Edits to a minibinder against a cystatin domain-containing protein from Brassicaceae

Target sequence: MKIIQNMELDEKDDDTSTDSSSSFSYSDFDEDDLRSCNEEFARSGNFDFDFSRVRRTYNFKPVIFNQNCFTYEPDTDEASLERLLKEAIKKCNKEEGTNLELVKVLRANFHPGGGITFYITFEAIDHAHAHDQPKSYQTMIGYLPMDIRVIYVRPKP

Starting binder sequence: MRLTFVVTSKEAAKFVKAFVKALKKNGEKKKAKQLEKDFKKEKKEVEKKYPDSNKPKEFTIDLN

Folding the sequences together gives this model.
């Protein structure tokens, strides 16, 4: 049964009891955390989410580039992400007829959902236009082992 | 590498199933079986602590 949050005005029914069972938290993530995360998502979106403005997130996390959350030394999460992104760009270039060359990964955020969804901001050179300067791009990628799906690539505004 | 998410048991299972399927499709059968085994153990331990499968709770998933 769906309950529309905050869109239900206080309808004053005589036997309206608080559904206190829906307010129970199994985890540290509570209703204030949910509200603050929803506000930050509305403000900045998935690519530019500012994690310093929230106490914690549900299942949305940044890649910490100088750490080994996905990898073991001597590898790094940044290096692994760069390899993944190069493969995605190569696939996108072939399928869309673009000619982007990755320069570096700037940041990435991710959540689980049928695999891992990455929101990656990166710099690339567009060889299809006579510009040699890197420009910033954003890509949304669905990741599964050996099965990378590029949902879109766009210039960063 | 270990990923920790706050999700329902159903969400965790769906995530693991997708990874297992991808690993099997691409010939990584040993890794797929290990992931299934690890998740089954994690699910049992988490559900002992938090029996309500519809409420979000921490799951730790090793994606080696």
């Amino acid at each position: 049964m769906k309950i529309i949050q905050n869109m239900e005005l206080d309808e004053k029914d005589d036997d309206t009891s608080t559904d206190s069972s829906s307010s129970f938290s199994y985890s540290d993530f509570d209703e204030d955390d949910l509200r603050s995360c929803n506000e930050e998502f509305a403000r900045s979106g998935n690519f530019d989410f500012d994690f310093s403005r929230v106490r914690r997130t549900y299942n949305f996390k940044p890649v910490i580039f100088n750490q080994n959350c996905f990898t073991y030394e001597p590898d790094t999460d940044e290096a692994s992400l760069e390899r993944l992104l190069k493969e995605a760009i190569k696939k996108c270039n072939k399928e869309e007829g673009t000619n982007l060359e990755l320069v570096k990964v700037l940041r990435a955020n991710f959540h689980p959902g049928g695999g891992i969804t990455f929101y990656i901001t990166f710099e690339a050179i567009d060889h299809a236009h006579a510009h040699d300067q890197p420009k910033s791009y954003q890509t949304m990628i669905g990741y599964l082992p050996m099965d990378i799906r590029v949902i879109y690539v766009r210039p960063k505004p | 590498m270990r990923l920790t998410f706050v999700v329902t048991s159903k969400e965790a299972a769906k995530f693991v199933k997708a990874f297992v399927k991808a690993l099997k499709k691409n010939g990584e059968k040993k890794k797929a079986k290990q992931l299934e085994k690890d998740f089954k153990k994690e699910k049992k331990e988490v559900e002992k602590k938090y029996p309500d499968s519809n409420k979000p709770k921490e799951f730790t998933i090793d994606l080696n």

All structures and binding effects described here came from prediction, and none was measured.

Mutant 1. What changing alanine 22 to serine did to predicted binding was leave it about as it was. In the binder's first helix, Ala22 had rested against target Leu144. Serine kept that contact and added a hydrogen bond to the backbone of target Pro145, with no net benefit. The starting binder remained the working design.

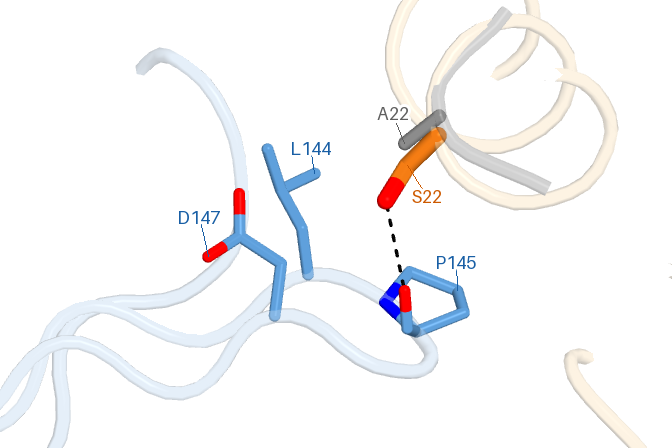
Alanine 22 to serine beside target Leu144, Pro145 and Asp147, with the old side chain gray, the new one orange and target residues blue. Here and below, any dashes link polar atoms that lie close in one sampled model; a bond that most other predictions lack is treated as absent in the text.

Mutant 2. Honestly, the mutant combining threonine 4 to arginine, phenylalanine 5 to methionine and leucine 23 to methionine looked like a step backward in predicted binding. In the first strand, Arg4 lost threonine's backbone hydrogen bond to target Lys61, and Met5 reached only Pro112 where phenylalanine had also covered Asn59 and Phe110. In the first helix, Met23 let go of target Pro145. Any of these losses could have mattered, and the edits were dropped.

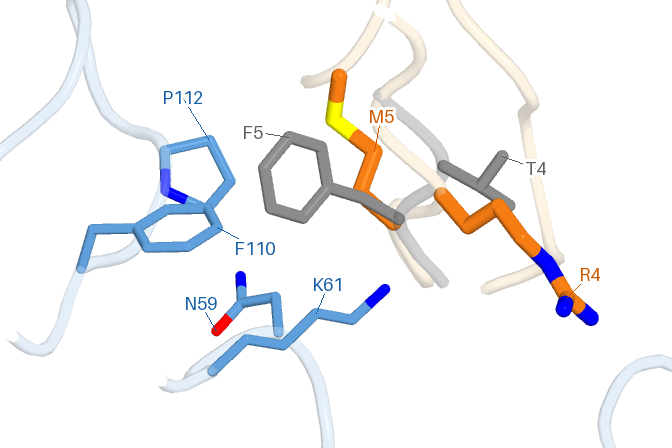
Phenylalanine 5 to methionine and threonine 4 to arginine, with target Asn59, Lys61, Phe110 and Pro112.

Mutant 3. Phenylalanine 5 to tyrosine strengthened predicted binding to the target. The local contacts did not explain this, since Tyr5 only grazed target Asn59 and Pro112 and left Phe110. The gain may have come from a shift in pose: binder Met1 moved from target Phe70 to Ile116, and binder Arg2 hydrogen-bonded to the backbone of Thr71. This became the working design.

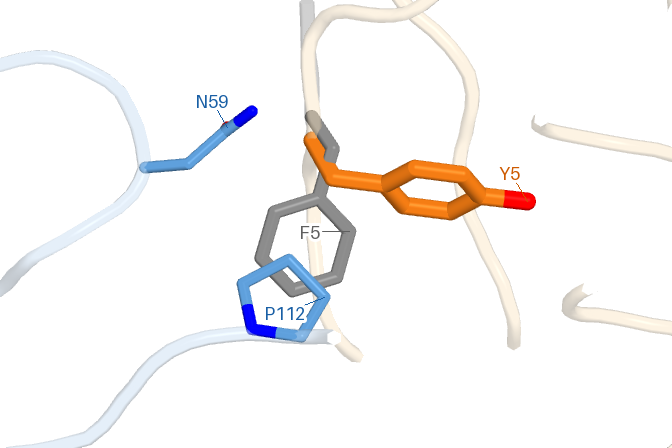
Phenylalanine 5 to tyrosine near target Asn59 and Pro112.

Mutant 4. According to the prediction, phenylalanine 15 to methionine, glutamate 28 to alanine and leucine 63 to glutamine together made the binder worse at holding the target. In the first helix, Phe15 had spread across target Pro112, Gly115 and Ile116, whereas methionine met only Pro112. In the binder's loops, Ala28 largely withdrew from target Met146, while Gln63 packed against Pro145 and hydrogen-bonded to Tyr143. The pose shifted, and the lost packing plausibly outweighed the new bond. None was kept.

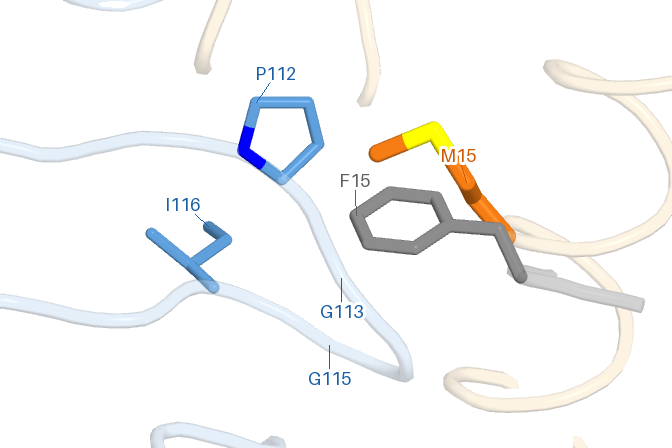
Phenylalanine 15 to methionine against target Pro112, Gly113, Gly115 and Ile116.

Mutant 5. What valine 7 to threonine, proline 56 to phenylalanine and lysine 57 to isoleucine did to modelled binding was strengthen it. All three original residues had made only glancing contact. As the pose shifted, the hydroxyl-bearing Thr7 in the first strand hydrogen-bonded to target Asn59. Phe56, in a loop, lay against target Phe29, Asp30, Leu34 and Tyr58, and Ile57, in the second strand, met target Phe24. Covering these nonpolar side chains probably helped, though no single edit could be credited. All three entered the working design.

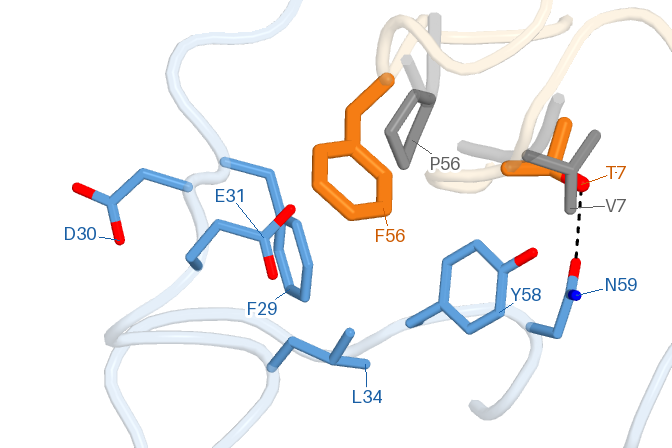
Proline 56 to phenylalanine and valine 7 to threonine, with target Phe29, Asp30, Leu34, Tyr58 and Asn59.

Mutant 6. Honestly, the mutant with threonine 4 to isoleucine, glutamate 11 to aspartate and phenylalanine 56 to tyrosine looked like a long step backward in the prediction. Ile4 kept the backbone bond to target Lys61, and Asp11, in the first helix, gained a hydrogen bond to Tyr58. Tyr56 bonded to target Ser27 and Glu31 but left Asp30 and Leu34, while binder Phe15 lost target Gly113. The added hydrogen bonds apparently did not make up for what was lost, and the set was discarded.

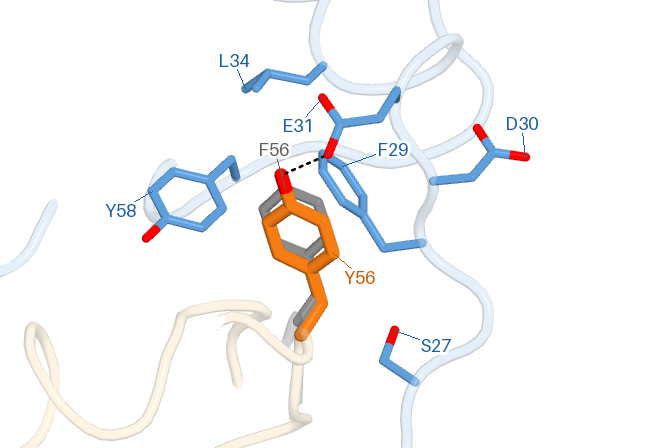
Phenylalanine 56 to tyrosine among target Ser27, Phe29, Glu31, Leu34 and Tyr58.

Mutant 7. Glutamate 42 to leucine greatly weakened predicted binding to the target. From the second helix, Glu42 had packed against target Ser23 and Phe24. The mutant adopted a different pose, with Leu42 against target Gln5 instead. On its own, the greasier side chain seemed to favor another, poorer arrangement, so the working design stood.

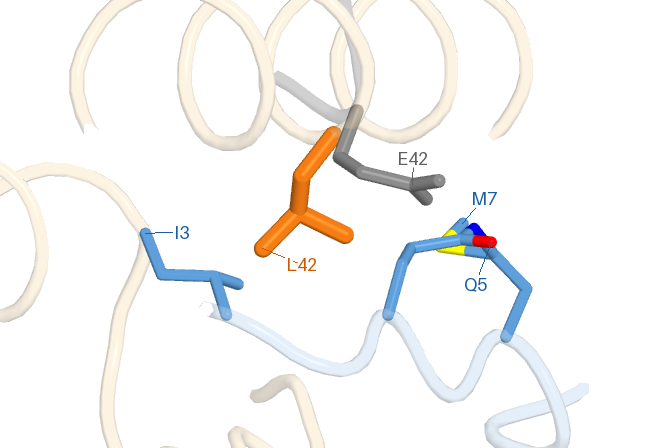
Glutamate 42 to leucine near target Ile3, Gln5 and Met7.

Mutant 8. According to the prediction, alanine 22 to tyrosine made the binder much worse at holding the target. Ala22 had sat against target Leu144 and Pro145, and with tyrosine no reliable pose emerged. Since serine had been tolerated here, the likely problem was too little room for a ring. Alanine stayed.

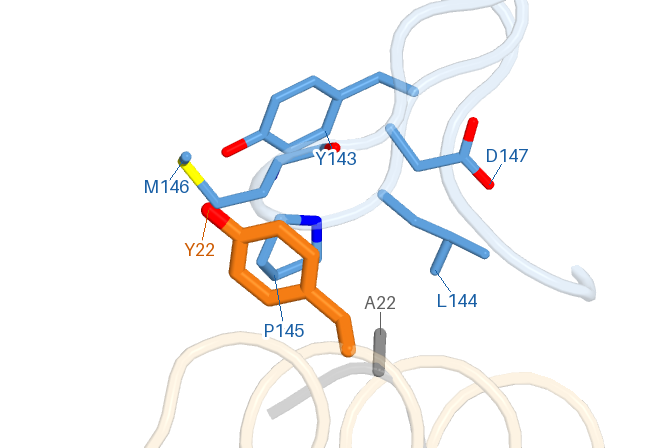
Alanine 22 to tyrosine, laid onto the earlier pose beside target Leu144, Pro145 and Met146.

Mutant 9. What arginine 2 to tryptophan, alanine 22 to valine and glutamate 58 to aspartate did to computed binding was weaken it sharply. On the strands, Trp2 added packing on target Cys69 and Phe70, and Asp58 kept the backbone pairing with Ser25. Val22 traded target Pro145 for Asp147. The pose shifted, separating binder Tyr5 from target Lys61 and binder Thr7 from Asn59. Crowding at position 22 was one possible cause, and all three edits were dropped.

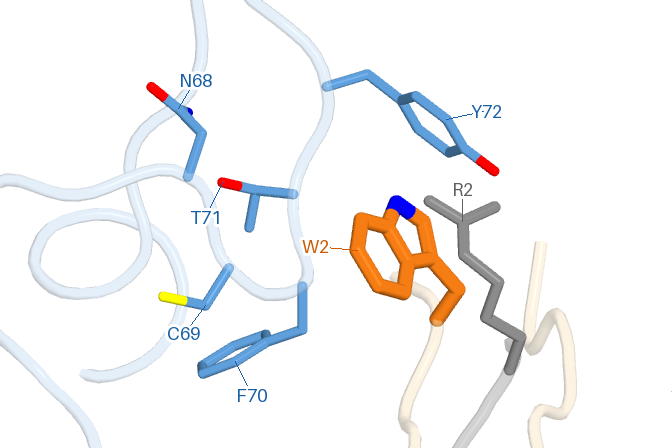
Arginine 2 to tryptophan beside target Cys69, Phe70 and Tyr72.

Mutant 10. Honestly, the aspartate 52 to glycine mutant looked like a major setback for predicted binding. Neither residue made lasting contact with the target, so the contacts offered no explanation. Glycine may have loosened the binder loop that carries Phe56. Aspartate was retained.

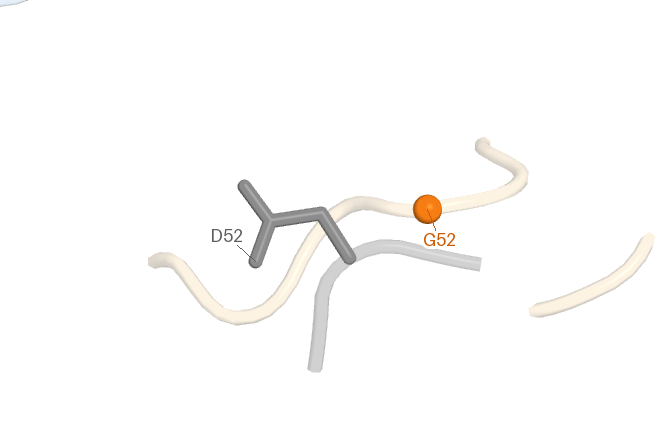
Aspartate 52 to glycine, with no target residue close enough to be drawn.

Mutant 11. Leucine 23 to isoleucine, lysine 31 to asparagine and aspartate 38 to glutamate together severely weakened predicted binding. Leu23 had packed against target Pro145, while in the second helix Lys31 had made a backbone hydrogen bond with Ser20 and Asp38 had touched Ser21. The mutant could not be placed on the target with confidence, leaving the responsible edit unknown. The working design was unchanged.

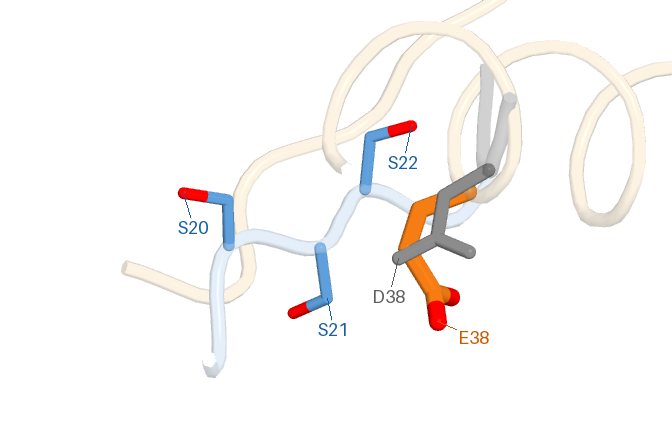
Aspartate 38 to glutamate, laid onto the earlier pose near target Ser20, Ser21 and Ser22.

Mutant 12. According to the prediction, lysine 31 to leucine, phenylalanine 56 to isoleucine and isoleucine 57 to phenylalanine made the binder far worse at holding the target. Leu31 lost the bond to target Ser20, and Phe57 lost Phe24. Ile56 kept target Tyr58 and reached Tyr26, but gave up Phe29, Asp30 and Leu34 as the pose shifted. The swap at 56 and 57 suggested that shape mattered as well as hydrophobicity. None was carried forward.

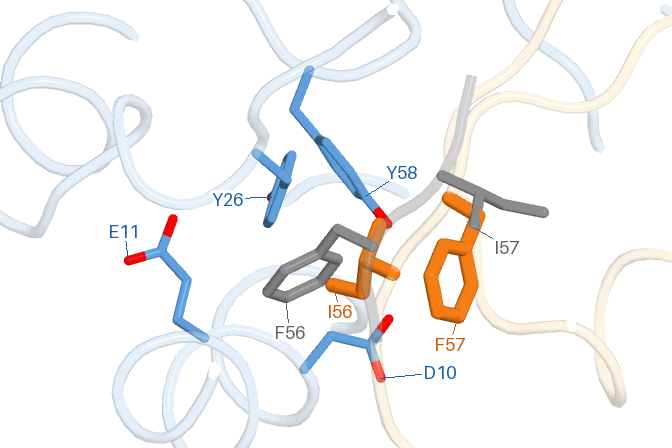
Phenylalanine 56 to isoleucine and isoleucine 57 to phenylalanine, with target Tyr26 and Tyr58.

Mutant 13. What valine 6 to phenylalanine did to predicted binding was weaken it greatly. In the first strand, Val6 had packed against target Phe29 and paired its backbone with Asn59. Phenylalanine lay against target Tyr58 instead, and the shifted pose cost binder Thr7 its bond to Asn59 and binder Tyr5 its contact with Lys61. The larger side chain probably pushed the strand out of place, and valine stayed.

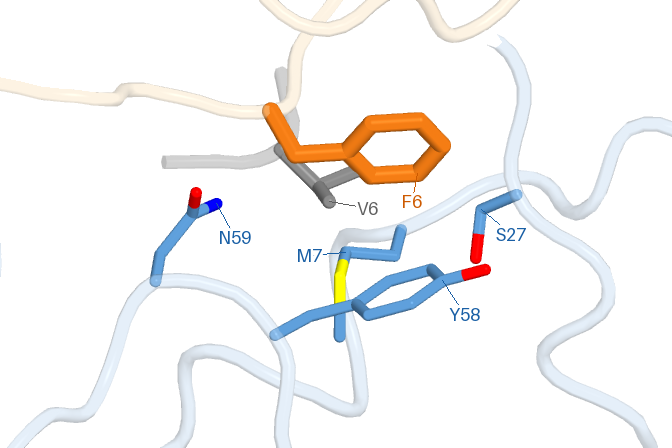
Valine 6 to phenylalanine near target Ser27, Tyr58 and Asn59.

Mutant 14. Honestly, the mutant joining methionine 1 to tryptophan, glutamate 36 to lysine and glutamate 42 to leucine looked like an improvement in predicted binding. At the binder's N-terminus, Met1 had touched only target Ile116. Tryptophan's broad ring also covered Phe70, Phe118 and Tyr143, and it hydrogen-bonded to Ser80. In the second helix, Lys36 reached target Met7, where glutamate had made no stable contact, and Leu42 lay along Ser22, Ser23 and Phe24. With the pose shifted, binder Glu45 and Lys49 also met Phe24. Leu42 alone had been harmful, so its partners presumably steadied a pose that accommodated it. This became the working design.

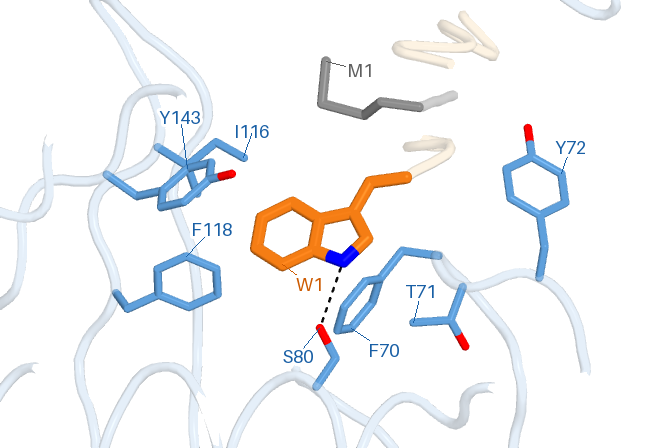
Methionine 1 to tryptophan among target Phe70, Ser80, Ile116, Phe118 and Tyr143.

Mutant 15. Tryptophan 1 to valine, leucine 3 to alanine and glutamate 11 to phenylalanine drastically weakened modelled binding, leaving no dependable pose. Trp1 had covered its aromatic patch, and Leu3, in the first strand, had packed against target Phe70, Phe110, Pro112 and Ile116. Glu11 had only brushed target Tyr58 and Asn59. Shrinking both nonpolar anchors was the likeliest cause, though Phe11 could have contributed. The edits were dropped.

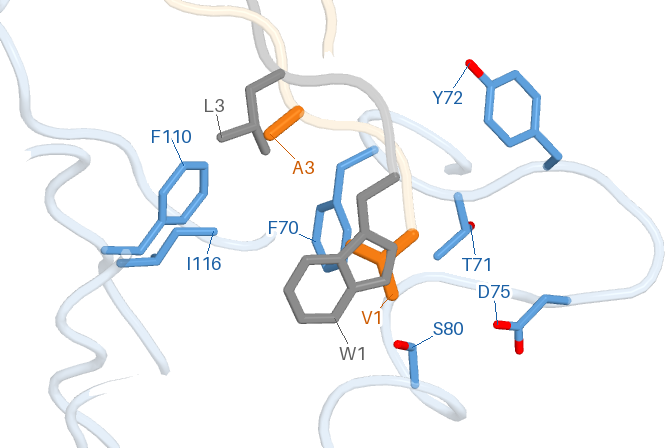
Tryptophan 1 to valine and leucine 3 to alanine, laid onto the earlier pose with target Phe70, Phe110 and Ile116.

Mutant 16. According to the prediction, alanine 13 to glycine, phenylalanine 15 to isoleucine and alanine 18 to leucine made the binder much worse at holding the target, with no trustworthy pose. In the first helix, Ala13 had stayed clear of the target, Phe15 had covered target Pro112, Gly113, Gly115 and Ile116, and Ala18 had met Gly114. Losing the flat ring, crowding the target's glycine loop or weakening the helix with glycine could each have contributed. None was kept.

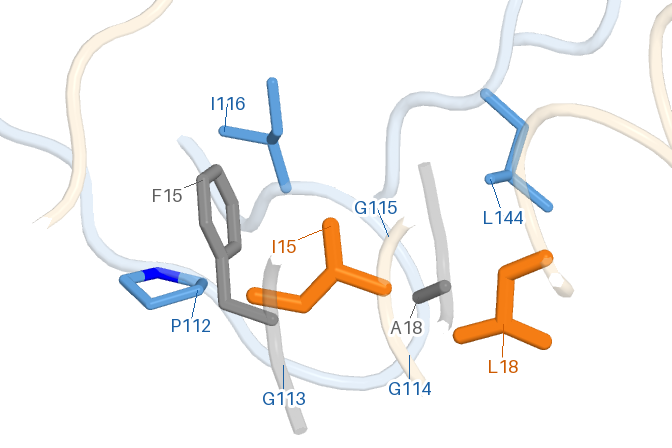
Phenylalanine 15 to isoleucine and alanine 18 to leucine, against target Pro112, Gly113, Gly114, Gly115 and Ile116.

Mutant 14 was the best design overall, with a confidently modelled interface and far better predicted binding than the start. It carried the edits to Trp1, Tyr5, Thr7, Lys36, Leu42, Phe56 and Ile57.

Final binder sequence: WRLTYVTTSKEAAKFVKAFVKALKKNGEKKKAKQLKKDFKKLKKEVEKKYPDSNKFIEFTIDLN

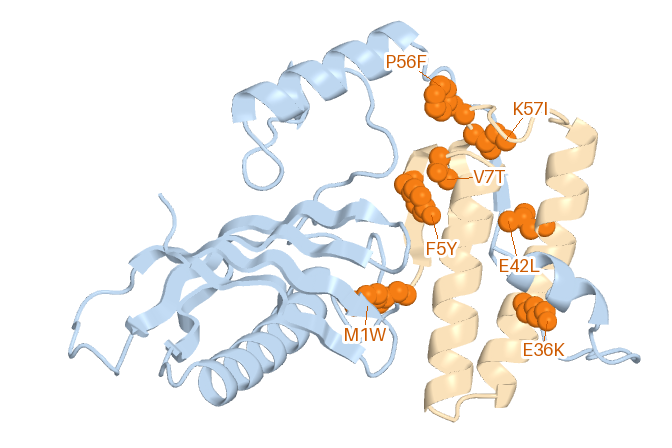
The final complex, with the target pale blue, the binder pale orange and side chains that differ from the start as orange spheres.

The predictions favored a binder whose strands paired with the target backbone at Phe70, Asn59, Ser23 and Ser25, flanked by fitted nonpolar side chains. Binder Trp1 and Leu3 supplied bulk for the patch around target Phe70, Phe110 and Ile116. The first strand did best with tyrosine at 5, compact valine at 6 and threonine at 7 bonding to target Asn59. Along target Pro112 to Ile116 and Leu144 to Pro145, the favored helix offered flat Phe15 and Phe19, small residues at 18 and 22, and Leu23. Binder Phe56 covered target Phe29 and Tyr58, while Ile57 and the second helix enclosed target Phe24. Many of these preferences rested on combined edits, and Leu42 was favored only in company with Trp1 and Lys36. The predictions argued against large rings at binder positions 6 and 22, glycine at 52, smaller nonpolar anchors, and giving up packing for extra hydrogen bonds.